# Side-chain changes at the interface of a minibinder against C3 mono-ADP-ribosyltransferase

The target is mono-ADP-ribosyltransferase C3 from Hathewaya limosa.

Target sequence: PYADSFKEFTNIDEARAWGDKQFAKYKLSSSEKNALTIYTRNAARINGPLRANQGNTNGLPADIRKEVEQIDKSFTKMQTPENIILFRGDDPGYLGPDFENTILNRDGTINKAVFEQVKLRFKGKDRKEYGYISTSLVNGSAFAGRPIITKFKVLDGSKAGYIEPISTFKGQLEVLLPRSSTYTISDMQIAPNNKQIIITALLKR

Starting binder sequence: MSLLEQVKELFKDEEGVTPVFLKGRVYVFVTAEDGRELIEKLKEFAREKGLKFKLTEVFYTYLYNPFYSAYVKR

Predicted complex (target, then binder):
Amino acid sequence: PYADSFKEFTNIDEARAWGDKQFAKYKLSSSEKNALTIYTRNAARINGPLRANQGNTNGLPADIRKEVEQIDKSFTKMQTPENIILFRGDDPGYLGPDFENTILNRDGTINKAVFEQVKLRFKGKDRKEYGYISTSLVNGSAFAGRPIITKFKVLDGSKAGYIEPISTFKGQLEVLLPRSSTYTISDMQIAPNNKQIIITALLKR
Amino acid sequence: MSLLEQVKELFKDEEGVTPVFLKGRVYVFVTAEDGRELIEKLKEFAREKGLKFKLTEVFYTYLYNPFYSAYVKR
């Protein structure tokens, strides 16, 4: 199914119109909307503990557990109606301690020898993210300085929530993906600018 | 006062800072524009108290507010 066509937005107005149409269909409860809005204000408060505790909510503060419950519940109502591409930028810490301090040369370009070792480690492998995955419908200017750009291929019917209308910070065209999602890294390439690694990620349902 | 309570007191006036005790460590998770400065504050606190400090994550997980996480332990 990942060989099928995927909608990729290059126009921000088209992306917003598409996303707003999806949001109107979700029919989120007030508590679900509130939990998502609070998440957008302080994502580290939710994702940090989830990562540090390997996805286990037991032992986390009660207020954090309650927010996670409401966000998870909202995903029963939020799906994409078609194959879409979603974008996310990350710093070198994404690659782990073996690579985070060596993947970039002093001038900010990608160290090609290190990149070959990165490919051996990650290409073709699954990766699990214990937190929620924040993405955008568009590869906007905010990602221009990020050395890791992930293009997620997300299949029709997958849980995915466009939450721009209730976000604390407008303009991101954020699509949230569920916590504890697994994806396959199918490709890794150095971008033409020599300063970014472009990852193609196949999000599992 | 527990280590967690001391760290909560250190950041009591800081929105975007979340101290959490997990497995013998007090983690601090930060989404804030001044996040680097807040992490330095925790590092200095650890130095003054003779605690171990580790920066665990730095990500741009939300557009213009990078995510930091670190912990302290005895």
């Amino acid at each position: 199914p990942y060989a099928d066509s995927f909608k990729e937005f290059t126009n921000i107005d088209e992306a917003r119109a598409w996303g707003d149409k999806q949001f109107a269909k979700y029919k989120l409860s007030s508590s679900e909307k509130n939990a998502l809005t609070i998440y957008t204000r302080n994502a580290a408060r939710i994702n940090g503990p989830l990562r540090a505790n390997q996805g286990n909510t037991n032992g986390l503060p009660a207020d954090i557990r309650k927010e996670v419950e409401q966000i998870d519940k909202s995903f029963t109502k939020m799906q994409t109606p078609e194959n879409i591409i979603l974008f996310r930028g990350d710093d070198p810490g994404y690659l782990g301690p073996d690579f985070e301090n060596t993947i970039l040369n002093r001038d900010g370009t990608i160290n090609k020898a290190v990149f070959e070792q990165v490919k051996l480690r990650f290409k073709g492998k699954d990766r699990k993210e214990y937190g929620y995955i924040s993405t955008s419908l568009v590869n906007g200017s905010a990602f221009a300085g990020r050395p890791i750009i992930t293009k997620f291929k997300v299949l029709d019917g997958s849980k995915a929530g466009y939450i721009e209308p209730i976000s604390t910070f407008k303009g991101q065209l954020e699509v949230l993906l569920p916590r504890s999602s697994t994806y396959t890294i199918s490709d890794m390439q150095i971008a033409p600018n020599n300063k970014q690694i472009i990852i193609t990620a196949l999000l599992k349902r | 006062m527990s280590l967690l309570e001391q760290v909560k007191e250190l950041f009591k006036d800081e929105e975007g800072v979340t101290p959490v005790f997990l497995k013998g460590r007090v983690y601090v998770f930060v989404t804030a524009e001044d996040g680097r400065e807040l992490i330095e504050k925790l590092k200095e606190f650890a130095r003054e108290k003779g605690l171990k400090f580790k920066l665990t994550e730095v990500f741009y997980t939300y557009l213009y507010n990078p995510f930091y996480s670190a912990y302290v332990k005895r």

All structures and binding effects described here come from computation, not experiment.

1. The predicted effect of T31E and Y64R on binding is favorable relative to the starting design. On the binder's second strand, Thr31 hydrogen-bonds to target Asn42 and the backbone of Ala44; Glu31 rests against Asn42 and bonds to the backbones of both Ala43 and Ala44. These alanines begin a helix, where exposed amide groups generally suit a carboxylate. In a binder loop, Tyr64 has no steady partner, whereas Arg64 bonds to the backbone of target Thr40 and touches Phe169. Either change could account for the gain, and both pass into the current lead.

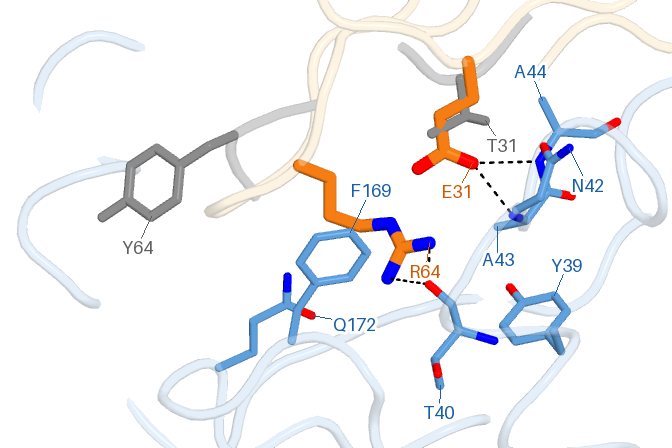
Y64R and T31E beside target Thr40, Asn42, Ala43, Ala44 and Phe169, with old side chains in gray, new ones in orange and target residues in blue. Each close-up shows one of several predicted models, with close polar atoms joined by dashes; the description keeps to bonds found in a majority of the models.

2. Modeling suggests that, upon G16F and L63F, the binder gains slightly in affinity. The loop residue Gly16 only grazes target Asn42, while Phe16 lies against both Arg41 and Asn42. Phe63 keeps the contact of Leu63 with target Gln172 but loses its backbone hydrogen bond. Salt bridges also appear from binder Glu15 to target Arg41 and from binder Arg64 to target Glu174, although Arg64 leaves target Phe169. The added surface and charge pairing may explain the small gain. This design becomes the current lead.

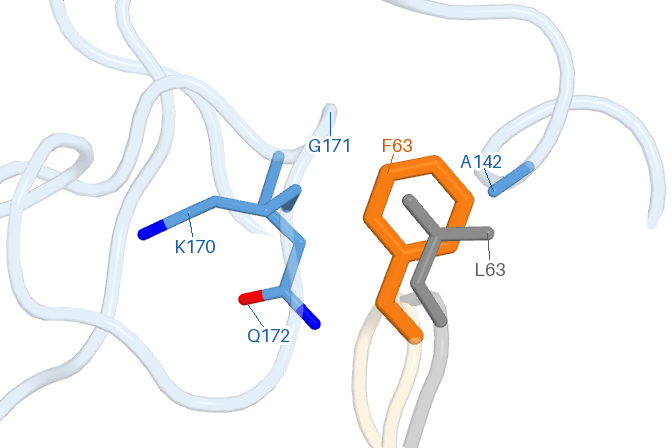
L63F with target Ala142, Lys170, Gly171 and Gln172.

3. The E31T, Y62L variant is dropped, as it is predicted to bind the target worse. Back at threonine, binder position 31 gives up the backbone bonds to target Ala43 and Ala44 and hardly reaches the helix. Leu62 trades the tyrosine's contacts with target Ser136 and Ala142 for Ser134, Thr135, Gln172 and Glu174, while binder Arg64 loses its bond to target Thr40. A looser hold on the start of the helix is a plausible cause, though the leucine may contribute.

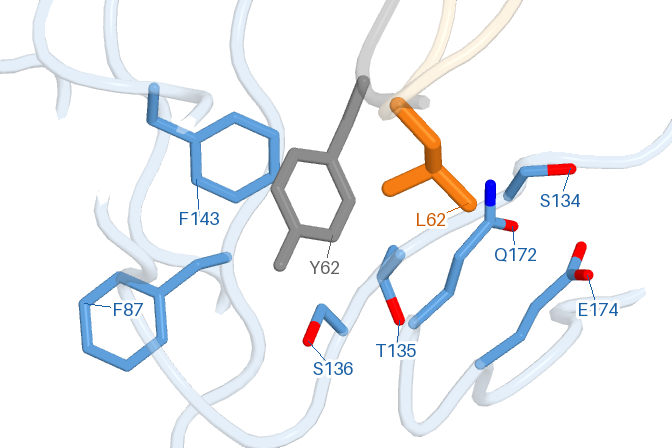
Y62L among target Ser134, Thr135, Ser136, Phe143, Gln172 and Glu174.

4. Combining Y60H with F63L has no appreciable effect on predicted binding. Binder His60 stays against target Asp91 and Arg146, as the tyrosine does, and adds hydrogen bonds to both, the first between backbones. Leu63 extends beyond target Gln172 to Ser134, Thr135 and Glu174. However, binder Tyr62 leaves target Phe143, and binder Arg64 loses its bond to target Thr40, so gains and losses may cancel. The current lead remains design 2.

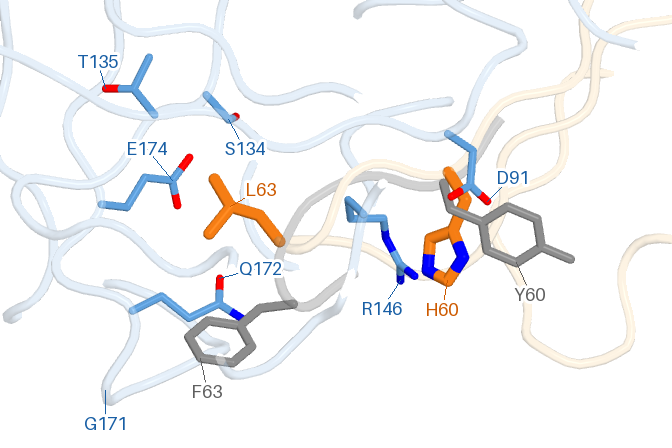
F63L and Y60H with target Asp91, Ser134, Arg146, Gln172 and Glu174.

5. The computed effect of E57Q, Y60I, Y62S and F63L on binding is neutral. On the binder's third strand, uncharged Gln57 forfeits the salt bridge to target Arg51. In the following loop, Ile60 adds target Asp90 to its neighbors, Ser62 hydrogen-bonds to target Ser134 and Arg146, and the Leu63 backbone bonds to target Gln172. Smaller residues thus appear able to replace the loop's aromatic rings, perhaps because bonds involving the main chain compensate. None of the changes is retained.

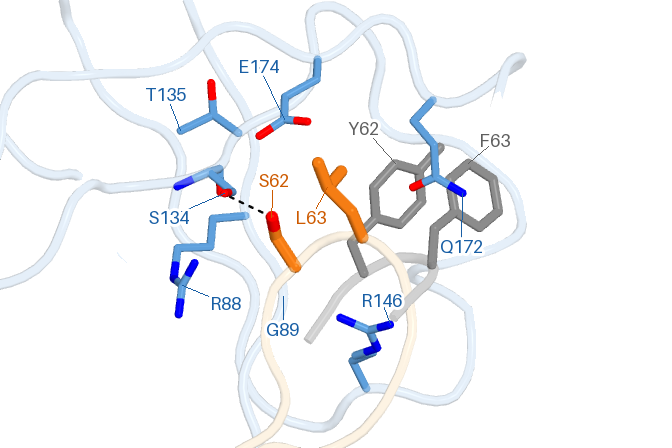
Y62S and F63L near target Arg88, Ser134, Arg146, Gln172 and Glu174.

6. Modeling suggests that, with F59V and Y62S, the binder retains its affinity. Val59 meets target Arg51 just as Phe59 does. Where Tyr62 lies against target Ser136, Ala142 and Phe143, Ser62 keeps Phe143, pairs backbones with Gly89 and bonds to Arg146. A small side chain probably lets the main chain approach more closely, but the salt bridges of binder Glu15 and Arg64 disappear, which may offset any benefit. The current lead is unchanged.

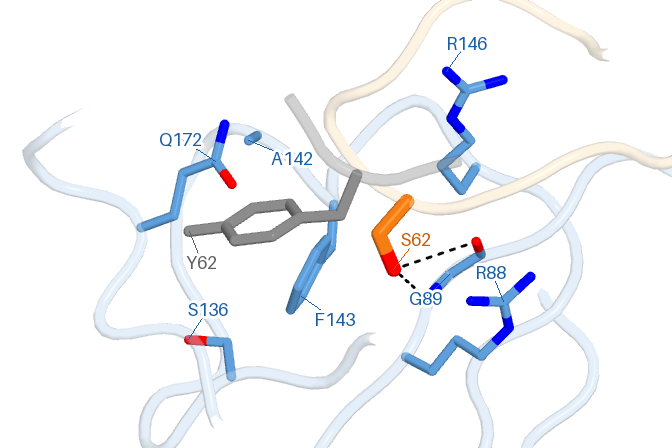
Y62S with target Gly89, Ser136, Ala142, Phe143 and Arg146.

7. The E15T, F16Y, L22I, Y62S variant shows neither gain nor loss in predicted binding. Thr15 cannot form the glutamate's salt bridge to target Arg41, but Tyr16 keeps a ring against Arg41 and Asn42. On the binder's first strand, Ile22 preserves the leucine's contacts with target Asn53 and Leu60 and adds Pro49. Ser62 again pairs with the backbone of target Gly89. The conservative changes seem tolerated, and the salt bridge dispensable in this combination. Design 2 stays the current lead.

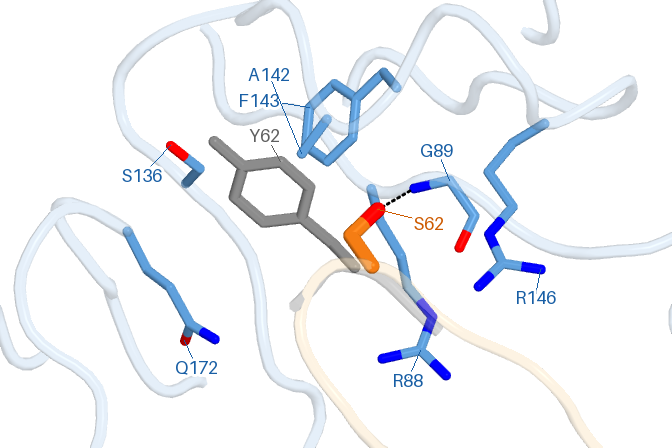
Y62S shown against target Arg88, Gly89, Phe143 and Arg146.

8. F59V together with F63I leaves modeled binding about the same. The shorter Val59 only brushes target Arg51, on which the phenylalanine rests. Ile63 maintains the contact with target Gln172, bonds to it through the binder backbone and also reaches target Ala142. Binder Tyr62 shifts from target Ser136 to hydrogen bonds with Ser134 and Glu174. Neither of the removed rings appears essential here, and the changes are not carried forward.

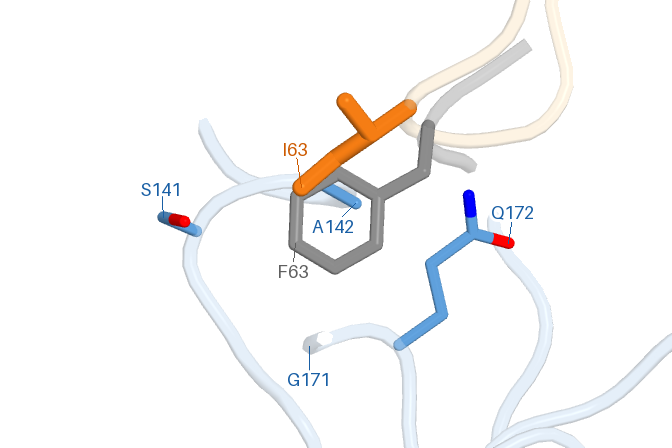
F63I beside target Ser141, Ala142, Gly171 and Gln172.

9. The predicted effect of F16W and T18W on binding is strongly detrimental. Trp16 touches the same target residues as Phe16, Arg41 and Asn42. On the first strand, Thr18 meets only target Arg45, whereas Trp18 spreads over Asn42 and Ala44 too. Binder Glu31 meanwhile loses its contact with target Asn42 and its bond to Ala43. The two bulky indoles may crowd the start of the helix and displace the glutamate, although their separate effects are unknown. Both are discarded.

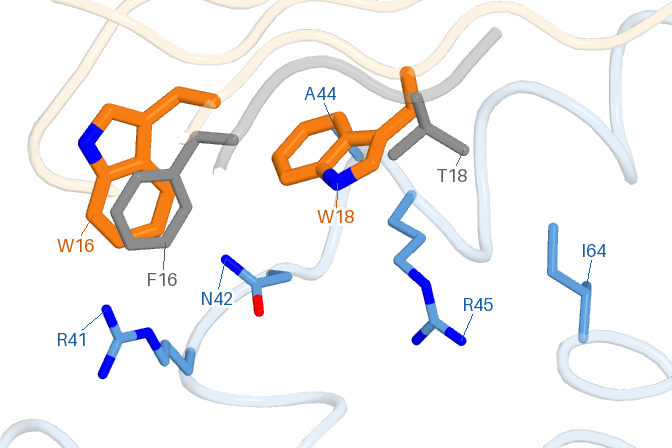
T18W and F16W with target Arg41, Asn42, Ala44, Arg45 and Ile64.

10. Modeling suggests that, upon E31D and F67E, the binder loses affinity. Asp31 preserves the backbone bonds to target Ala43 and Ala44. On the fourth strand, Phe67 covers target Ala44 and Gly48, while Glu67 lies by Ala43 and Ala44 and forms a salt bridge with Arg51. Binder Tyr62 loses target Ser136 and Phe143, and binder Arg64 its bond to target Thr40. The shorter acid may shift the binder, or two carboxylates near the same alanines may repel each other. The current lead stands.

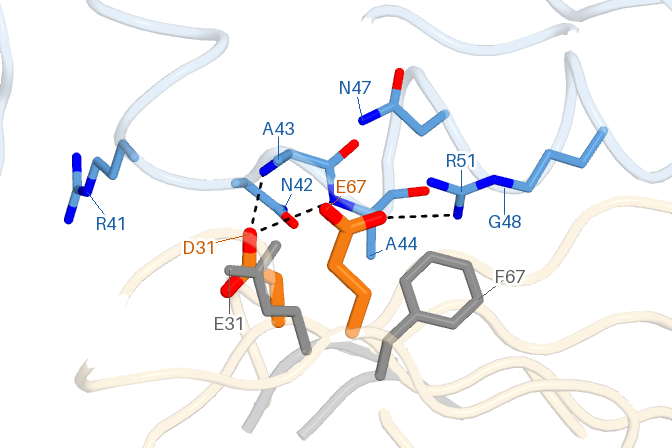
E31D and F67E near target Asn42, Ala43, Ala44, Gly48 and Arg51.

11. The F29S, Y62F variant is set aside, being predicted to bind far worse. Phe29, on the second strand, covers target Gly48, Pro49 and Ala52, a helical surface whose small residues leave room for a flat ring. Ser29 touches only target Ala44. Phe62, by contrast, keeps the tyrosine's contacts with target Ser136, Ala142 and Phe143. Uncovering the nonpolar patch is therefore the likelier cause, though binder Glu15 and Phe16 also disengage from target Arg41.

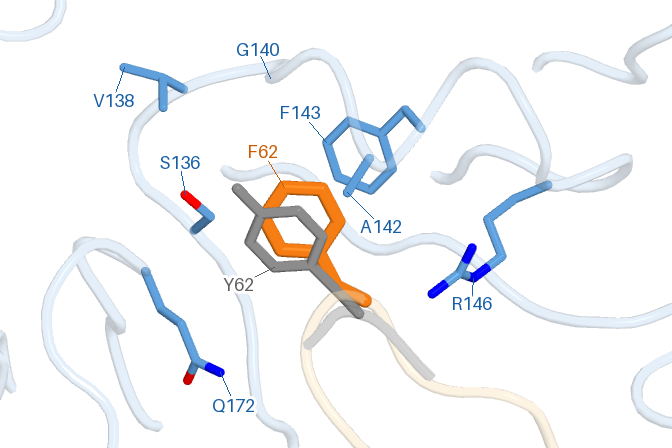
Y62F among target Ser136, Ala142, Phe143 and Arg146.

12. E57W with F63S has essentially no effect on computed binding. Trp57 gives up the salt bridge to target Arg51 but still lies against that residue and reaches Gly48, so added surface may substitute for charge pairing. Ser63 replaces the ring's simple contact with target Gln172 with one that includes side-chain and backbone hydrogen bonds, chemistry that suits a glutamine amide. Both positions seem permissive, and the current lead is still design 2.

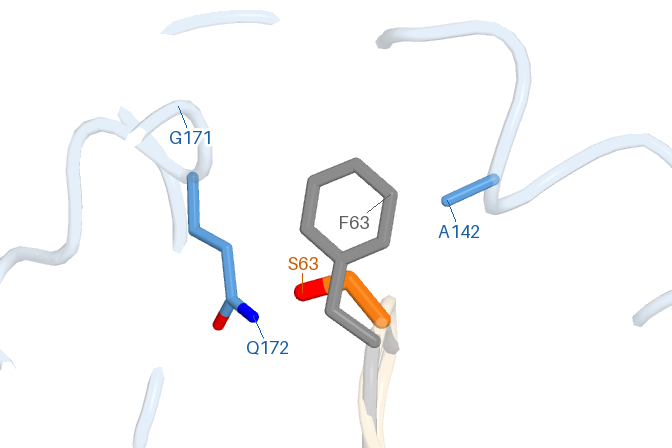
F63S with target Ala142, Gly171 and Gln172.

13. The effect of F29M and F59K on modeled binding is severely detrimental. Met29 keeps target Gly48 and Pro49 but exchanges Ala52 for Ala44, and a flexible chain may cover this surface less well than a ring. Lys59 abandons the phenylalanine's contact with target Arg51 and brings a positive charge close to target Arg88. Poorer fit and charge repulsion could both contribute, and neither change is kept.

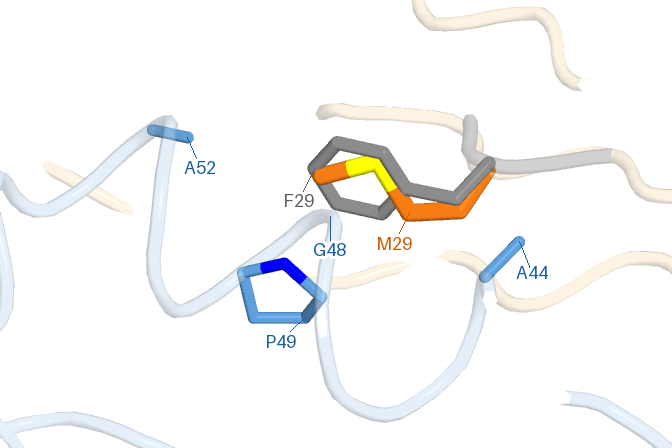
F29M against target Ala44, Gly48, Pro49 and Ala52.

14. Modeling suggests that, upon Y60I, Y62S, N65P and F67Q, the binder gains a little affinity. Ile60 loses the tyrosine's contact with target Arg146 but pairs backbones with Asp91, and Ser62 does likewise with target Gly89. Pro65 just grazes target Phe169, where Asn65 has no steady partner, and Gln67 keeps target Ala44 while releasing Gly48. Backbone pairing, perhaps in a loop stiffened by proline, may be responsible. Because Y60I and Y62S also occur in the neutral design 5, any benefit from them seems to depend on context. All four changes enter the current lead.

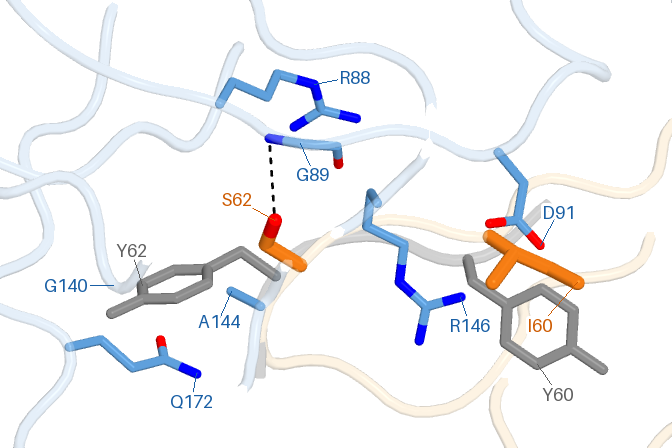
Y62S and Y60I beside target Arg88, Gly89, Asp91 and Arg146.

15. The F16E, E31D, T61E, F63G variant is rejected, with weaker predicted binding than the current lead. Binder Thr61 hydrogen-bonds to target Arg88, Asp90 and the Gly89 backbone; the longer, charged Glu61 makes none of these bonds. Glu16 loses the ring's hold on target Arg41, and Gly63 leaves target Phe143 and scarcely reaches Gln172. Asp31 still bonds to the target helix backbone, now including Arg45. The losses are spread too widely to assign the result to one change.

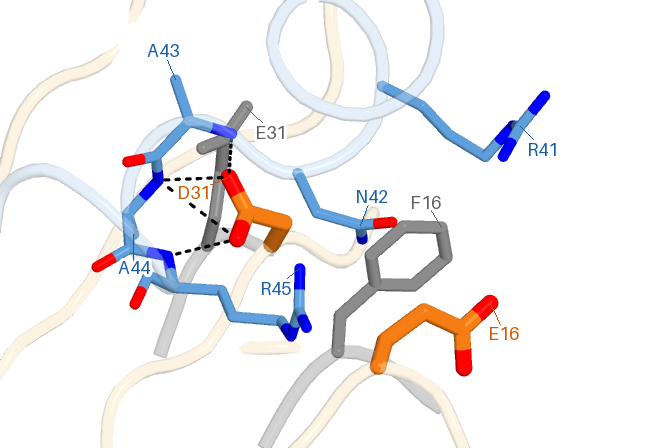
E31D and F16E with target Arg41, Asn42, Ala43, Ala44 and Arg45.

16. F29M with F63H weakens predicted binding. Met29 again misses target Ala52, this time without an accompanying lysine, which strengthens the inference that the helical patch prefers phenylalanine. His63 retains the backbone bond to target Gln172 but moves from Phe143 to Ala142. The loop also loosens, as binder Ile60 loses its backbone pairing with target Asp91 and binder Thr61 its bonds to target Gly89 and Asp90, so the histidine may share responsibility. Design 14 remains the current lead.

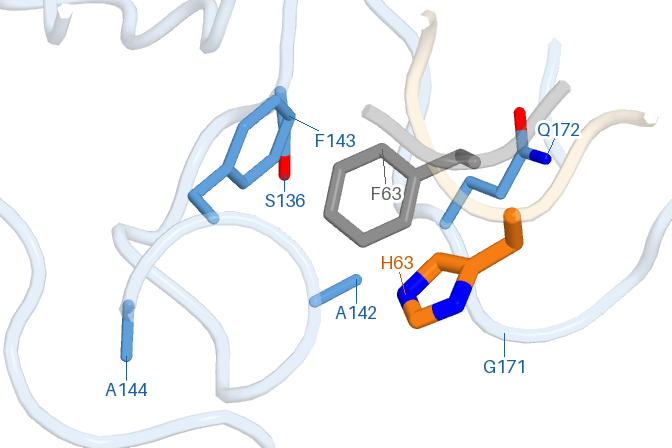
F63H near target Ala142, Phe143 and Gln172.

17. The computed effect of E31D, F59V, F63G and K73N on binding is detrimental. Asp31 keeps the backbone bonds to target Ala43 and Ala44, while Val59 makes only glancing contact with target Arg51. Gly63 retains its backbone bond to target Gln172 but has no side chain to lay against it or Phe143. Binder position 73 has no steady contact before or after. Binder Leu22 also withdraws from target Ala52 and Asn53, so a cumulative loss of buried surface is a reasonable explanation. The changes are not adopted.

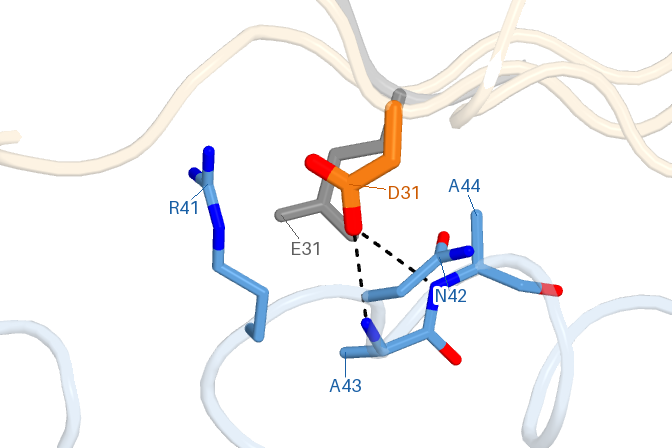
E31D beside target Arg41, Asn42, Ala43 and Ala44.

Design 14 is the best overall, carrying G16F, T31E, Y60I, Y62S, L63F, Y64R, N65P and F67Q. It is predicted to bind far better than the starting design, and its interface is modeled with confidence.

Final binder sequence: MSLLEQVKELFKDEEFVTPVFLKGRVYVFVEAEDGRELIEKLKEFAREKGLKFKLTEVFITSFRPPQYSAYVKR

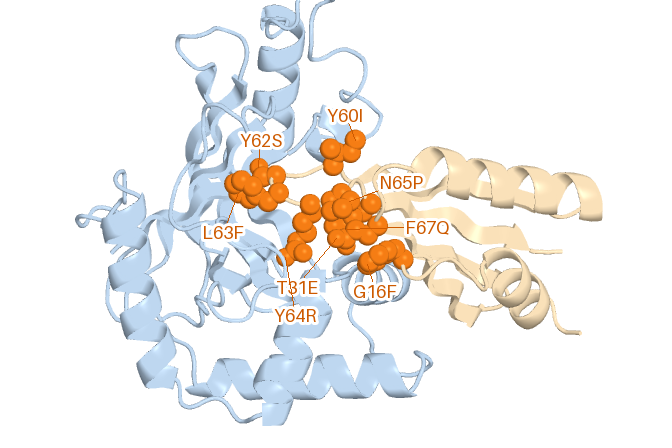
The final complex, with the target in pale blue, the binder in pale orange and side chains that differ from the start as orange spheres.

Since every design combines changes, the preferences of single positions are inferences. Along the target helix, the predictions most consistently favor binder Phe29 over target Gly48, Pro49 and Ala52, and binder Glu31 at the backbone of target Ala43 and Ala44. Every design that replaces either fares worse, even when aspartate preserves the hydrogen bonds. Around them, the favored binder has phenylalanine or tyrosine at 16 against target Arg41, a compact threonine at 18, and leucine or isoleucine at 22 against target Leu60.

In the binder loop from 60 to 64, the predictions favor hydrogen bonding: Ile60 and Ser62 pair backbones with target Asp91 and Gly89, Thr61 engages target Arg88 and Asp90, and Arg64 links target Thr40 and Glu174. Binder positions 57, 60 and 63 accept varied side chains, although glycine and histidine at 63 appear only in designs with weaker predicted binding. The predictions also argue against paired tryptophans at 16 and 18, a positive charge at 59 near target Arg88, and, less certainly, glutamate at 16, 61 or 67.